Substitutions in a nanobody against an archaeal nucleotidyltransferase domain protein

The surface this nanobody covers lies mostly near the target's C-terminus: a helical patch, the loop that follows it and part of a neighbouring strand. The target is a nucleotidyltransferase domain-containing protein from a Candidatus Bathyarchaeota archaeon. Every structure and outcome here reflects how a prediction model sees the interface, and none comes from an experiment.

Target sequence: MAKTGGQVRVTYPALSRRQVVERLRQAYRRLKIKLPVSKMILYGSYATGRYTAGSDIDLLVVYEGERREDAYKLVSSEIALPRLEPKVYTQREFNILISRSRKFAVTLNSEGVEIS

Starting nanobody: EVQLQASGGGLVQAGGSLRLSCAASGRTFSLYAMAWFRQAPGKEREFVTAISGSGDSTSYTDSVKGRFTISRDNAKNTVYLEMNSLKPEDTAVYYCATPRIPLDVLFPDEPQYGYWGQGTQVTVSS

Co-folded model of the target and the binder:
């Protein structure tokens, strides 16, 4: 994944699910200072334990208030996990998403890990 | 964790009324949809009704519509089921339940509920 050479080591095993959850919870506490996060939920293969070295870290982030242009960047920079794939929504945007996708709501409920 | 305590069951004559309560302990009660299920002797547990975290949305199974009313008091972390015009077929153990994740979705399906209260018995005599 990462280039070999010098002192930079390629991390062959992906971070474990436990390690990802720990890192996310630490980042959540820092992120709340900058963004009024109401929900942070890990889903997908890391949530179910079926991840591989190439798997994305699928993360839902919902925040209160009006849409902020910097929200995605704040989430990405504060967490700084490789292969992080955040979906960042206002509460209003999330309510619309859930109303239009019963399948996604079921997926989050069935396999999600609550970080927040 | 979320812990749920259902209460208020009892013996009542047909045509009578009864109010069940489900007290929740834990944080973020207002973020959770809450549901009532019931299980009659020898039958599978079935969905009765659900209410959104805010209380603005409700859903009822057909057999109780117009007779049962679900409501909630988020200041008291409690959901209520007011049952009127009770029939012998309403006899069951009633369970309150909430989804695994704090989503405000009224799931009608039992597998979507991860936290369950102890049941409370409702017996309707003819």
């Amino acid at each position: 994944m990462a280039k070999t050479g010098g002192q930079v080591r390629v991390t062959y095993p992906a971070l474990s699910r436990r390690q990802v959850v720990e890192r996310l919870r630490q980042a959540y506490r820092r992120l709340k200072i900058k963004l009024p996060v109401s929900k942070m939920i890990l889903y997908g293969s890391y949530a179910t334990g079926r991840y591989t070295a190439g798997s994305d870290i699928d993360l839902l982030v919902v925040y209160e208030g009006e849409r902020r242009e910097d929200a995605y960047k704040l989430v990405s920079s504060e967490i700084a996990l490789p292969r992080l794939e955040p979906k960042v929504y206002t509460q209003r945007e999330f309510n619309i998403l859930i109303s239009r996708s019963r399948k996604f709501a079921v997926t989050l409920n069935s396999e999600g890990v609550e970080i927040s | 964790e979320v812990q749920l305590q259902a209460s208020g069951g009892g013996l009542v004559q047909a045509g009578g009324s009864l109010r069940l309560s489900c007290a929740a302990s834990g944080r973020t009660f207002s973020l959770y949809a809450m549901a009532w299920f019931r299980q009659a002797p020898g039958k599978e547990r079935e969905f009765v009704t659900a209410i959104s975290g805010s209380g603005d949305s409700t859903s009822y199974t057909d057999s109780v519509k117009g007779r049962f009313t679900i409501s909630r008091d988020n200041a008291k972390n409690t959901v209520y089921l007011e049952m009127n015009s009770l029939k012998p077929e309403d006899t069951a153990v009633y369970y309150c339940a909430t989804p695994r994740i704090p989503l405000d979705v009224l799931f009608p399906d039992e597998p979507q509920y991860g936290y369950w209260g102890q049941g409370t018995q409702v017996t309707v005599s003819s």

Numbering is sequential along each chain, with no antibody scheme applied. At the start, the nanobody meets the target through CDR3. Its Arg100 hydrogen-bonds to the target backbone at Asn109, Ser110 and Gly112, while its Ile101, Pro102, Leu103, Phe107 and Gln112 rest on the surrounding surface. Each step makes a substitution in the template, meaning the best design so far, and is judged against it.

1. F107Y adds a hydroxyl to the CDR3 residue Phe107, whose ring lies against Ala105 and Asn109 on a target helix. The variant is predicted to bind much more weakly, and the template stays as it is. The model cannot place it reliably on the target, so there are no new contacts to read. Possibly the hydroxyl has no room, or gives up water without finding a hydrogen-bond partner.

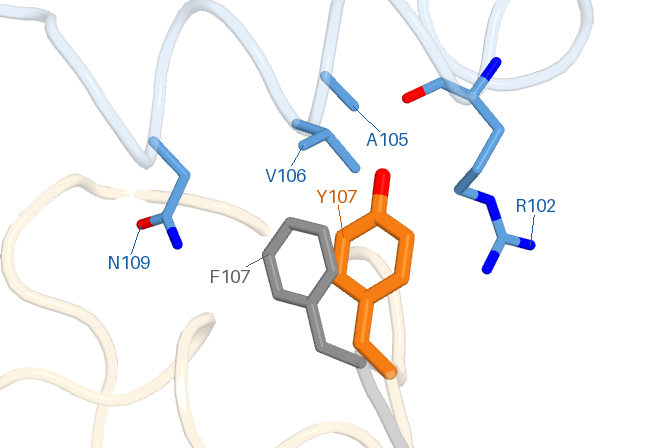
F107Y laid onto the template's pose, with the old side chain in gray, the new one in orange and target Arg102, Ala105, Val106 and Asn109 in blue. Throughout, dashed lines are the polar contacts of just the one model drawn; the discussion ignores those that don't recur across predictions.

2. F107D replaces the same ring, beside target Ala105 and Asn109, with a short acidic side chain. The predicted effect is strongly negative. No dependable binding geometry emerges. Aspartate probably covers too little of the helix, and its charge would be costly to bury against a methyl group.

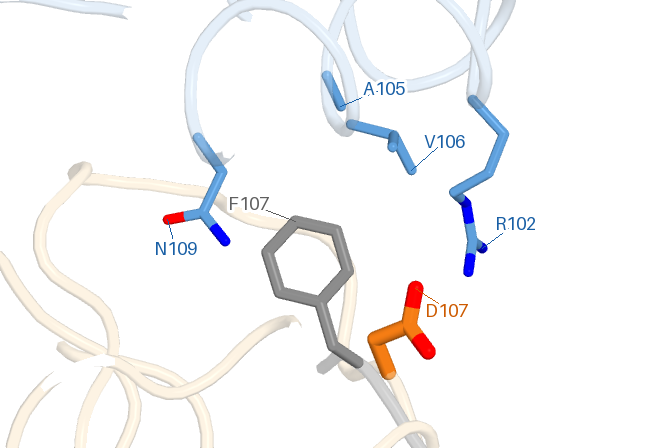
F107D overlaid on the template's pose, near target Arg102, Ala105, Val106 and Asn109.

3. F107V puts a small, branched hydrocarbon where the ring meets target Ala105 and Asn109. This nanobody is also predicted to bind far more weakly. Its position on the target is uncertain, but the result suggests that being nonpolar is not enough, since valine lacks the reach and flat face of phenylalanine.

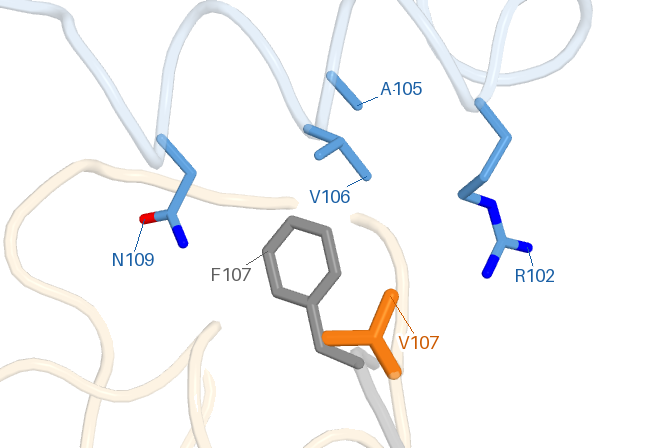
F107V superimposed on the template's pose, with target Arg102, Ala105, Val106 and Asn109.

4. F107Q offers target Ala105 and Asn109 a flexible, neutral amide in place of the ring. The predicted effect is large and negative, so Phe107 stays. Glutamine could in principle pair with an asparagine, but no convincing complex forms in the model. Taken with the earlier substitutions, this points to a preference for a broad side chain with no polar group.

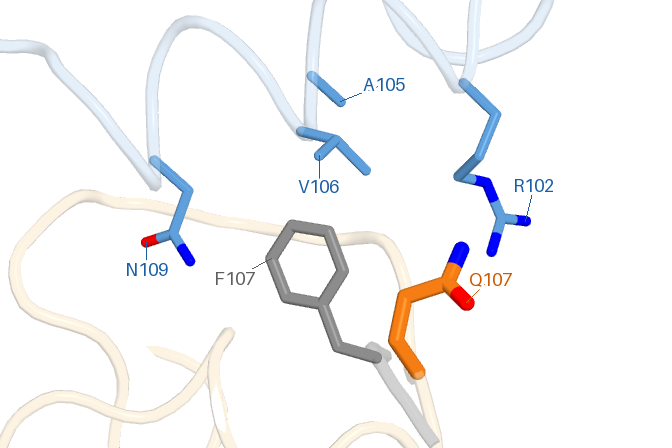
F107Q placed on the template's pose, beside target Arg102, Ala105, Val106 and Asn109.

5. P102F exchanges the CDR3 residue Pro102, which touches Glu114 in the target's terminal loop, for an aromatic residue. Predicted binding is essentially unchanged, and the template keeps proline. The new ring leans on Lys39 in the target strand and no longer touches Glu114. That looks like an even trade, and it suggests that CDR3 can do without proline's rigidity here.

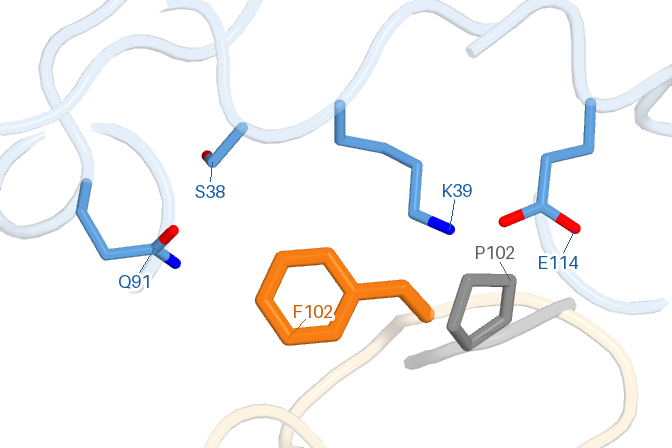
P102F with target Ser38, Lys39, Gln91 and Glu114.

6. L103D introduces a carboxylate at the CDR3 residue Leu103, which nestles among target Phe94, Leu108 and Asn109. The design is predicted to bind much more weakly and is dropped. It has no trustworthy placement on the target. The likely trouble is that a charged group must shed its water to enter a largely hydrophobic pocket.

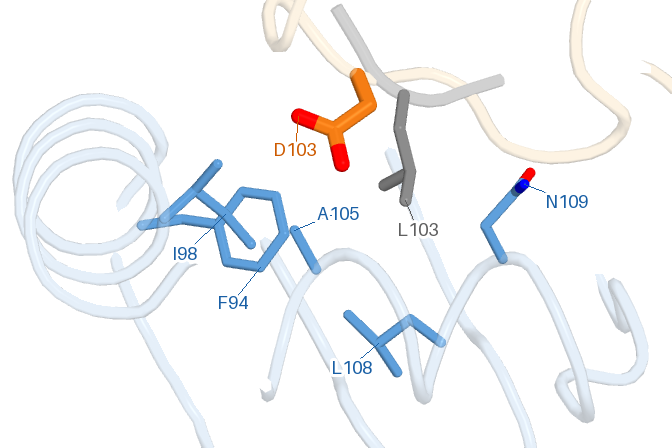
L103D laid onto the template's pose, among target Phe94, Ile98, Ala105, Leu108 and Asn109.

7. L103W sets an indole where leucine meets target Phe94, Leu108 and Asn109. A strongly negative predicted effect leaves leucine in place. Again the model does not settle on a complex. Tryptophan is largely hydrophobic, so size and shape are the more plausible problem: the pocket may not take such a bulky, rigid group.

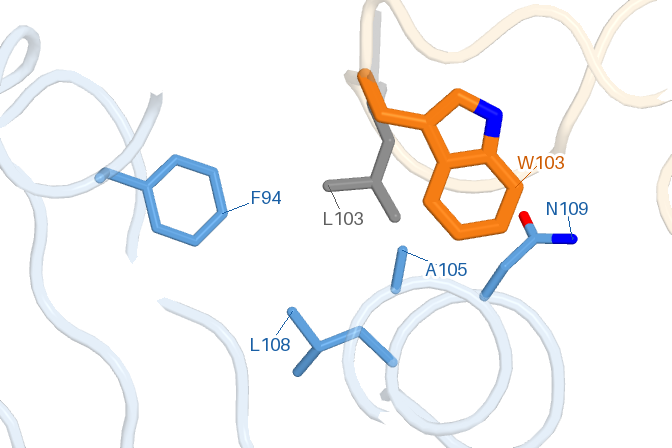
L103W overlaid on the template's pose, with target Phe94, Ala105, Leu108 and Asn109.

8. P102Y swaps the proline next to target Glu114 for tyrosine. The variant is predicted to bind more tightly and becomes the template. Tyr102 lies against target Lys39, Ile41 and Glu114, and it hydrogen-bonds to target Ser116 and the backbone of Met40, while its own backbone bonds to Glu114. Elsewhere, the nanobody's Tyr32 and Ile101 come to rest against target Glu114, and its Leu103 reaches target Ala105. Since phenylalanine makes no real difference at this position, the hydroxyl is the likely source of the gain, perhaps by anchoring the ring between the strand and the terminal loop.

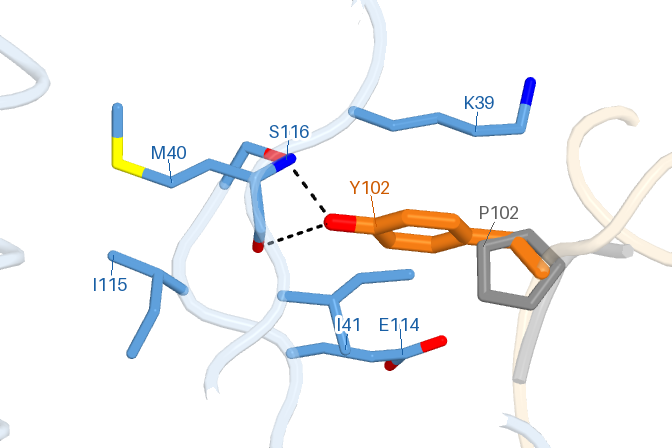
P102Y with target Lys39, Met40, Ile41, Glu114, Ile115 and Ser116.

9. Y32R changes Tyr32 in CDR1, which both touches and hydrogen-bonds to target Glu114. The predicted effect is negative, and tyrosine is retained. Arg32 does form a salt bridge with that glutamate, and the backbone of nanobody Arg100 gains a hydrogen bond to target Asn109, but nanobody Leu103 loses touch with target Ala105. Salt bridges near solvent often earn little, and this one may not repay the loss of a ring that supplies both surface contact and a hydrogen bond.

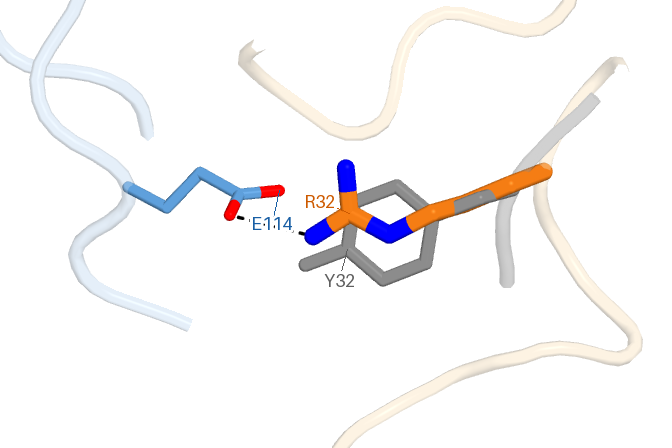
Y32R beside target Glu114.

10. P111K places lysine at Pro111, a CDR3 residue with no persistent contact with the target. Here the predicted effect is positive, and the template now carries P102Y+P111K. Lys111 makes no lasting contact either, so the interface does not explain the gain. A change in loop flexibility or overall charge is possible, but that is a guess.

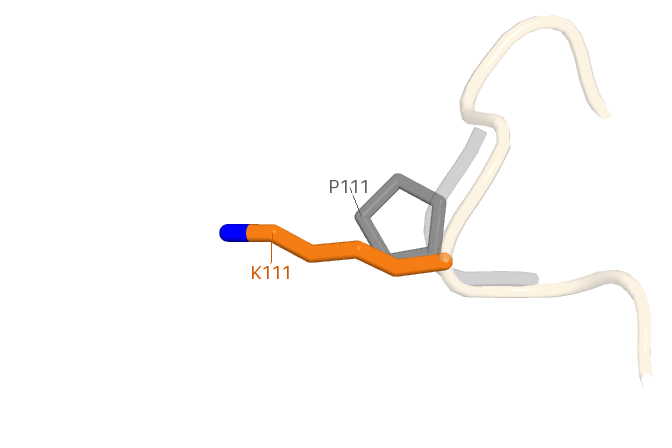
P111K, with no target residue near enough to be drawn.

11. I101V removes one carbon from the CDR3 residue Ile101, which sits against target Ile41, Asn109 and Glu114. The nanobody is predicted to bind far more weakly, so isoleucine stays. Val101 touches target Asn109, Gly112 and Glu114 but not Ile41. Its neighbours are affected too: Arg100 loses its hydrogen bonds to the target backbone at Asn109 and Ser110, and Tyr102 loses its bond to the backbone of target Met40. Isoleucine may therefore help seat this whole stretch of CDR3, which would explain why a conservative change costs so much.

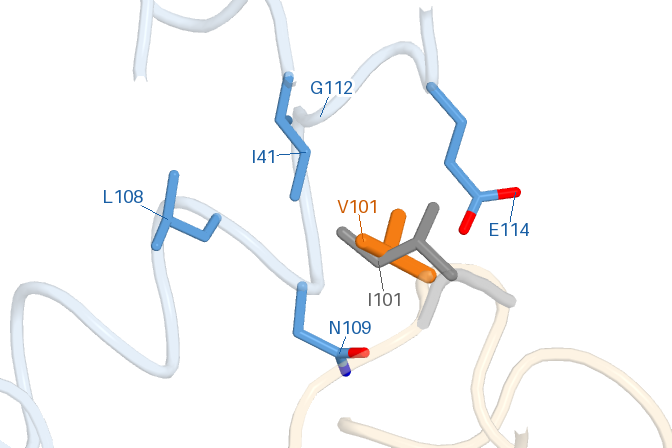
I101V with target Ile41, Leu108, Asn109, Gly112 and Glu114.

12. L103V shortens the nanobody's Leu103, which in this template contacts target Phe94, Ala105, Leu108 and Asn109. The predicted effect is strongly negative, and the substitution is discarded. Of those partners, valine keeps only Ala105 and Leu108. Nanobody Gln112 gains a hydrogen bond to target Ser110, but Tyr32 no longer lies against target Glu114, nor Tyr102 against target Ile41. Valine seems too short to fill the pocket, and the nanobody may shift in response.

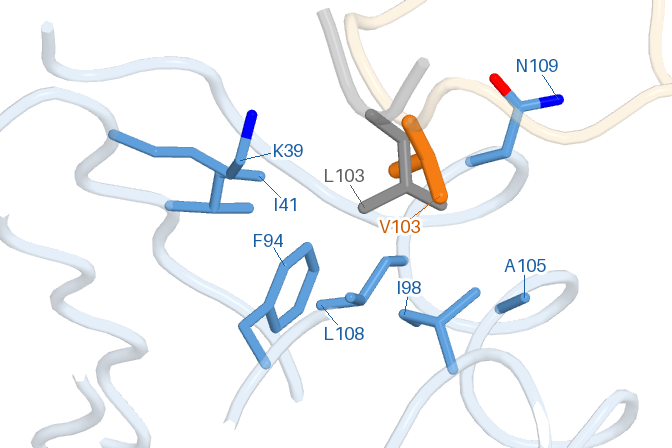
L103V with target Lys39, Ile41, Phe94, Ile98, Ala105, Leu108 and Asn109.

13. L103P substitutes proline for the leucine held among target Phe94, Ala105, Leu108 and Asn109. Much weaker binding is predicted, and the template is unchanged. The model yields no reliable arrangement of the two proteins. Proline has little reach and restricts the backbone, so it could both leave the pocket empty and distort the loop.

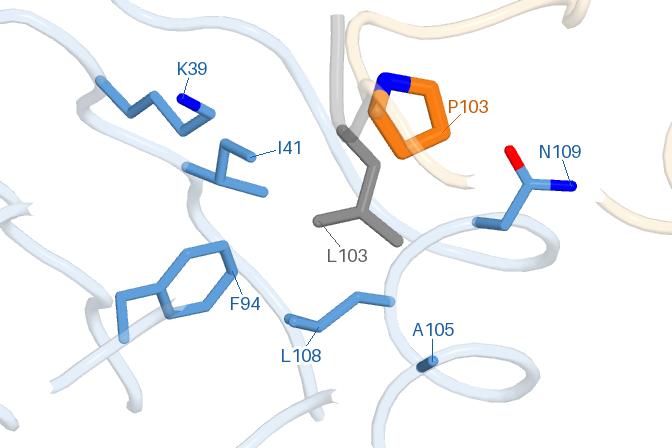
L103P laid onto the template's pose, near target Lys39, Ile41, Phe94, Ala105, Leu108 and Asn109.

14. L103F brings a phenyl ring to the site where leucine touches target Phe94, Ala105, Leu108 and Asn109. This variant is predicted to bind much more weakly and is not kept. Phe103 retains all those partners and adds target Ile98. Nanobody Val105 also meets target Arg102, and the backbone of Ile101 bonds to target Asn109. However, target Glu114 loses its contacts with both Tyr32 and Ile101 of the nanobody. The larger ring plausibly tilts the nanobody away from the terminal loop, so extra contact at one position need not help the whole interface.

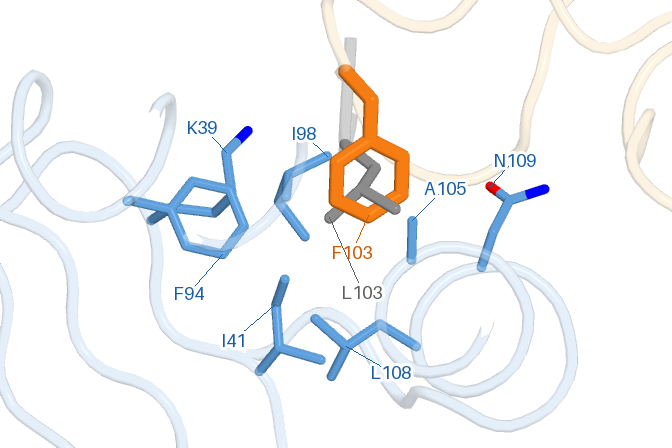
L103F with target Lys39, Ile41, Phe94, Ile98, Ala105, Leu108 and Asn109.

15. F107V comes up again, now in the P102Y+P111K template, where Phe107 covers target Ala105, Val106 and Asn109. As in step 3, the predicted effect is large and negative, and phenylalanine stays. The variant cannot be positioned with any certainty. The gains made elsewhere in CDR3 apparently do not make this ring dispensable.

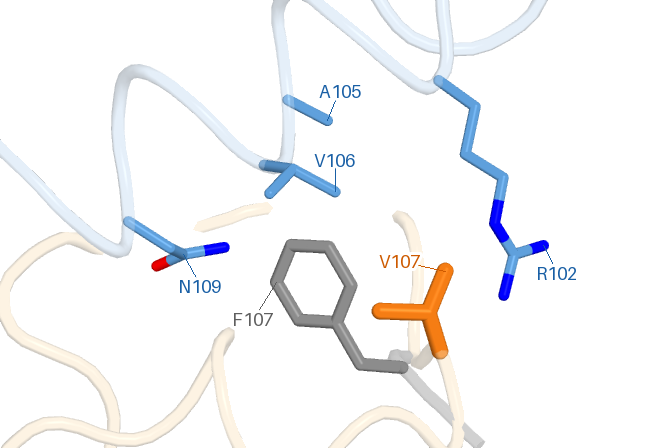
F107V with target Arg102, Ala105, Val106 and Asn109.

16. G114A adds a methyl group to the nanobody's Gly114, which lies near the end of CDR3 and has no consistent target contact. The design is predicted to bind more tightly, and the substitution joins the template. Ala114 also stays off the target, while nanobody Tyr102 gains a hydrogen bond to the backbone of target Ser116. The benefit is presumably indirect: alanine allows fewer backbone conformations than glycine and may steady the loop in its bound shape.

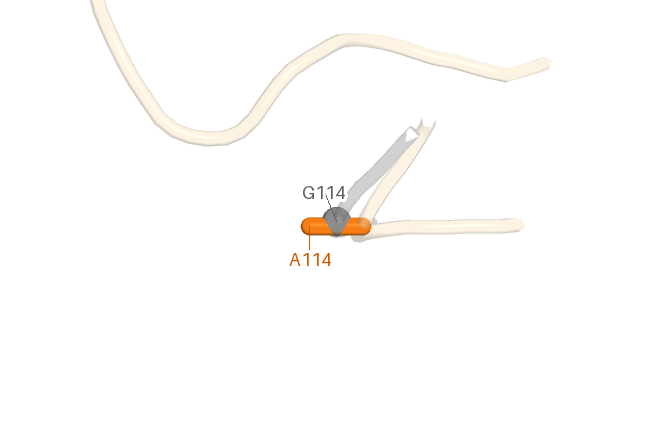
G114A, with no target residue close enough to appear.

17. Y32G removes the CDR1 side chain that rests on target Glu114 and hydrogen-bonds to it. The variant is predicted to bind more weakly, so Tyr32 remains. Gly32 has no stable contact with the target. Nanobody Val105 picks up target Ala105, but Tyr102 loses its contacts with target Lys39 and Ile41 and its bond to the Met40 backbone. Together with Y32R, this suggests that Tyr32 both holds the glutamate and helps keep the adjacent part of CDR3 in position.

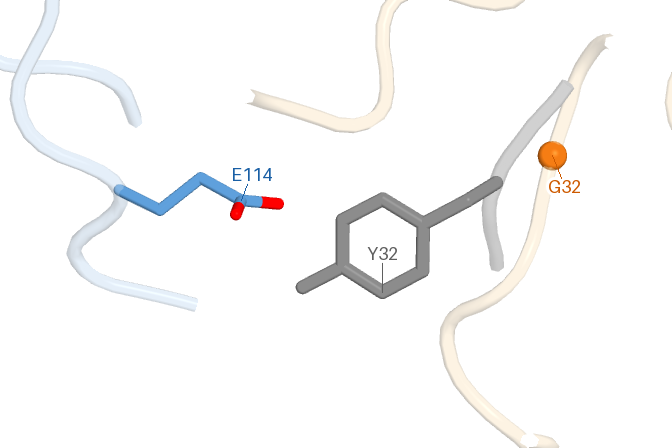
Y32G beside target Glu114.

The best design overall is P102Y+P111K+G114A. It is predicted to bind much more tightly than the starting nanobody, although confidence in its modelled interface is only moderate.

Final nanobody: EVQLQASGGGLVQAGGSLRLSCAASGRTFSLYAMAWFRQAPGKEREFVTAISGSGDSTSYTDSVKGRFTISRDNAKNTVYLEMNSLKPEDTAVYYCATPRIYLDVLFPDEKQYAYWGQGTQVTVSS

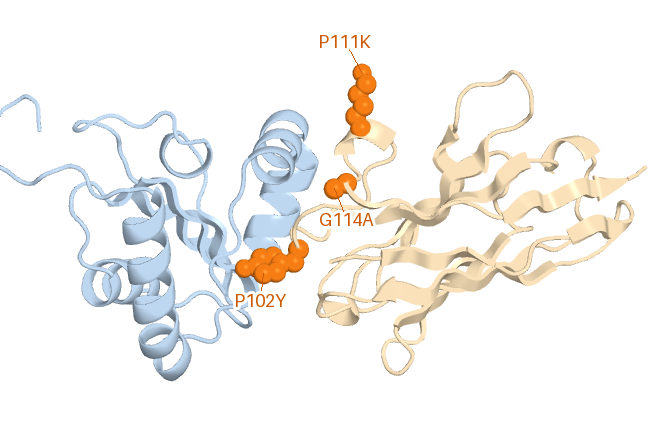
The whole final complex, with the target in pale blue, the nanobody in pale orange and the side chains of P102Y+P111K+G114A as orange spheres.

Against this target, the predictions favor a CDR3 that combines closely fitted hydrophobic residues with hydrogen bonds to the target backbone. On the helical patch, they prefer nanobody Leu103 in the pocket formed by target Phe94, Ala105, Leu108 and Asn109, and nanobody Phe107 across target Ala105, Val106 and Asn109. The nanobody's Arg100, Ile101 and Gln112 also gather around that asparagine. Isoleucine is strongly preferred to valine at 101, whereas the case for Arg100 and Gln112 rests on their contacts alone, since neither is varied.

At the strand and terminal loop, the predictions favor tyrosine at nanobody positions 102 and 32, where a ring and a hydroxyl together engage the region around target Glu114. Away from the contact surface they favor Lys111 and Ala114 in the nanobody, probably for indirect reasons. They argue against smaller or more polar residues at 107, against shorter, aromatic or acidic residues or proline at 103, and against removing the Tyr32 side chain or trading it for an arginine salt bridge.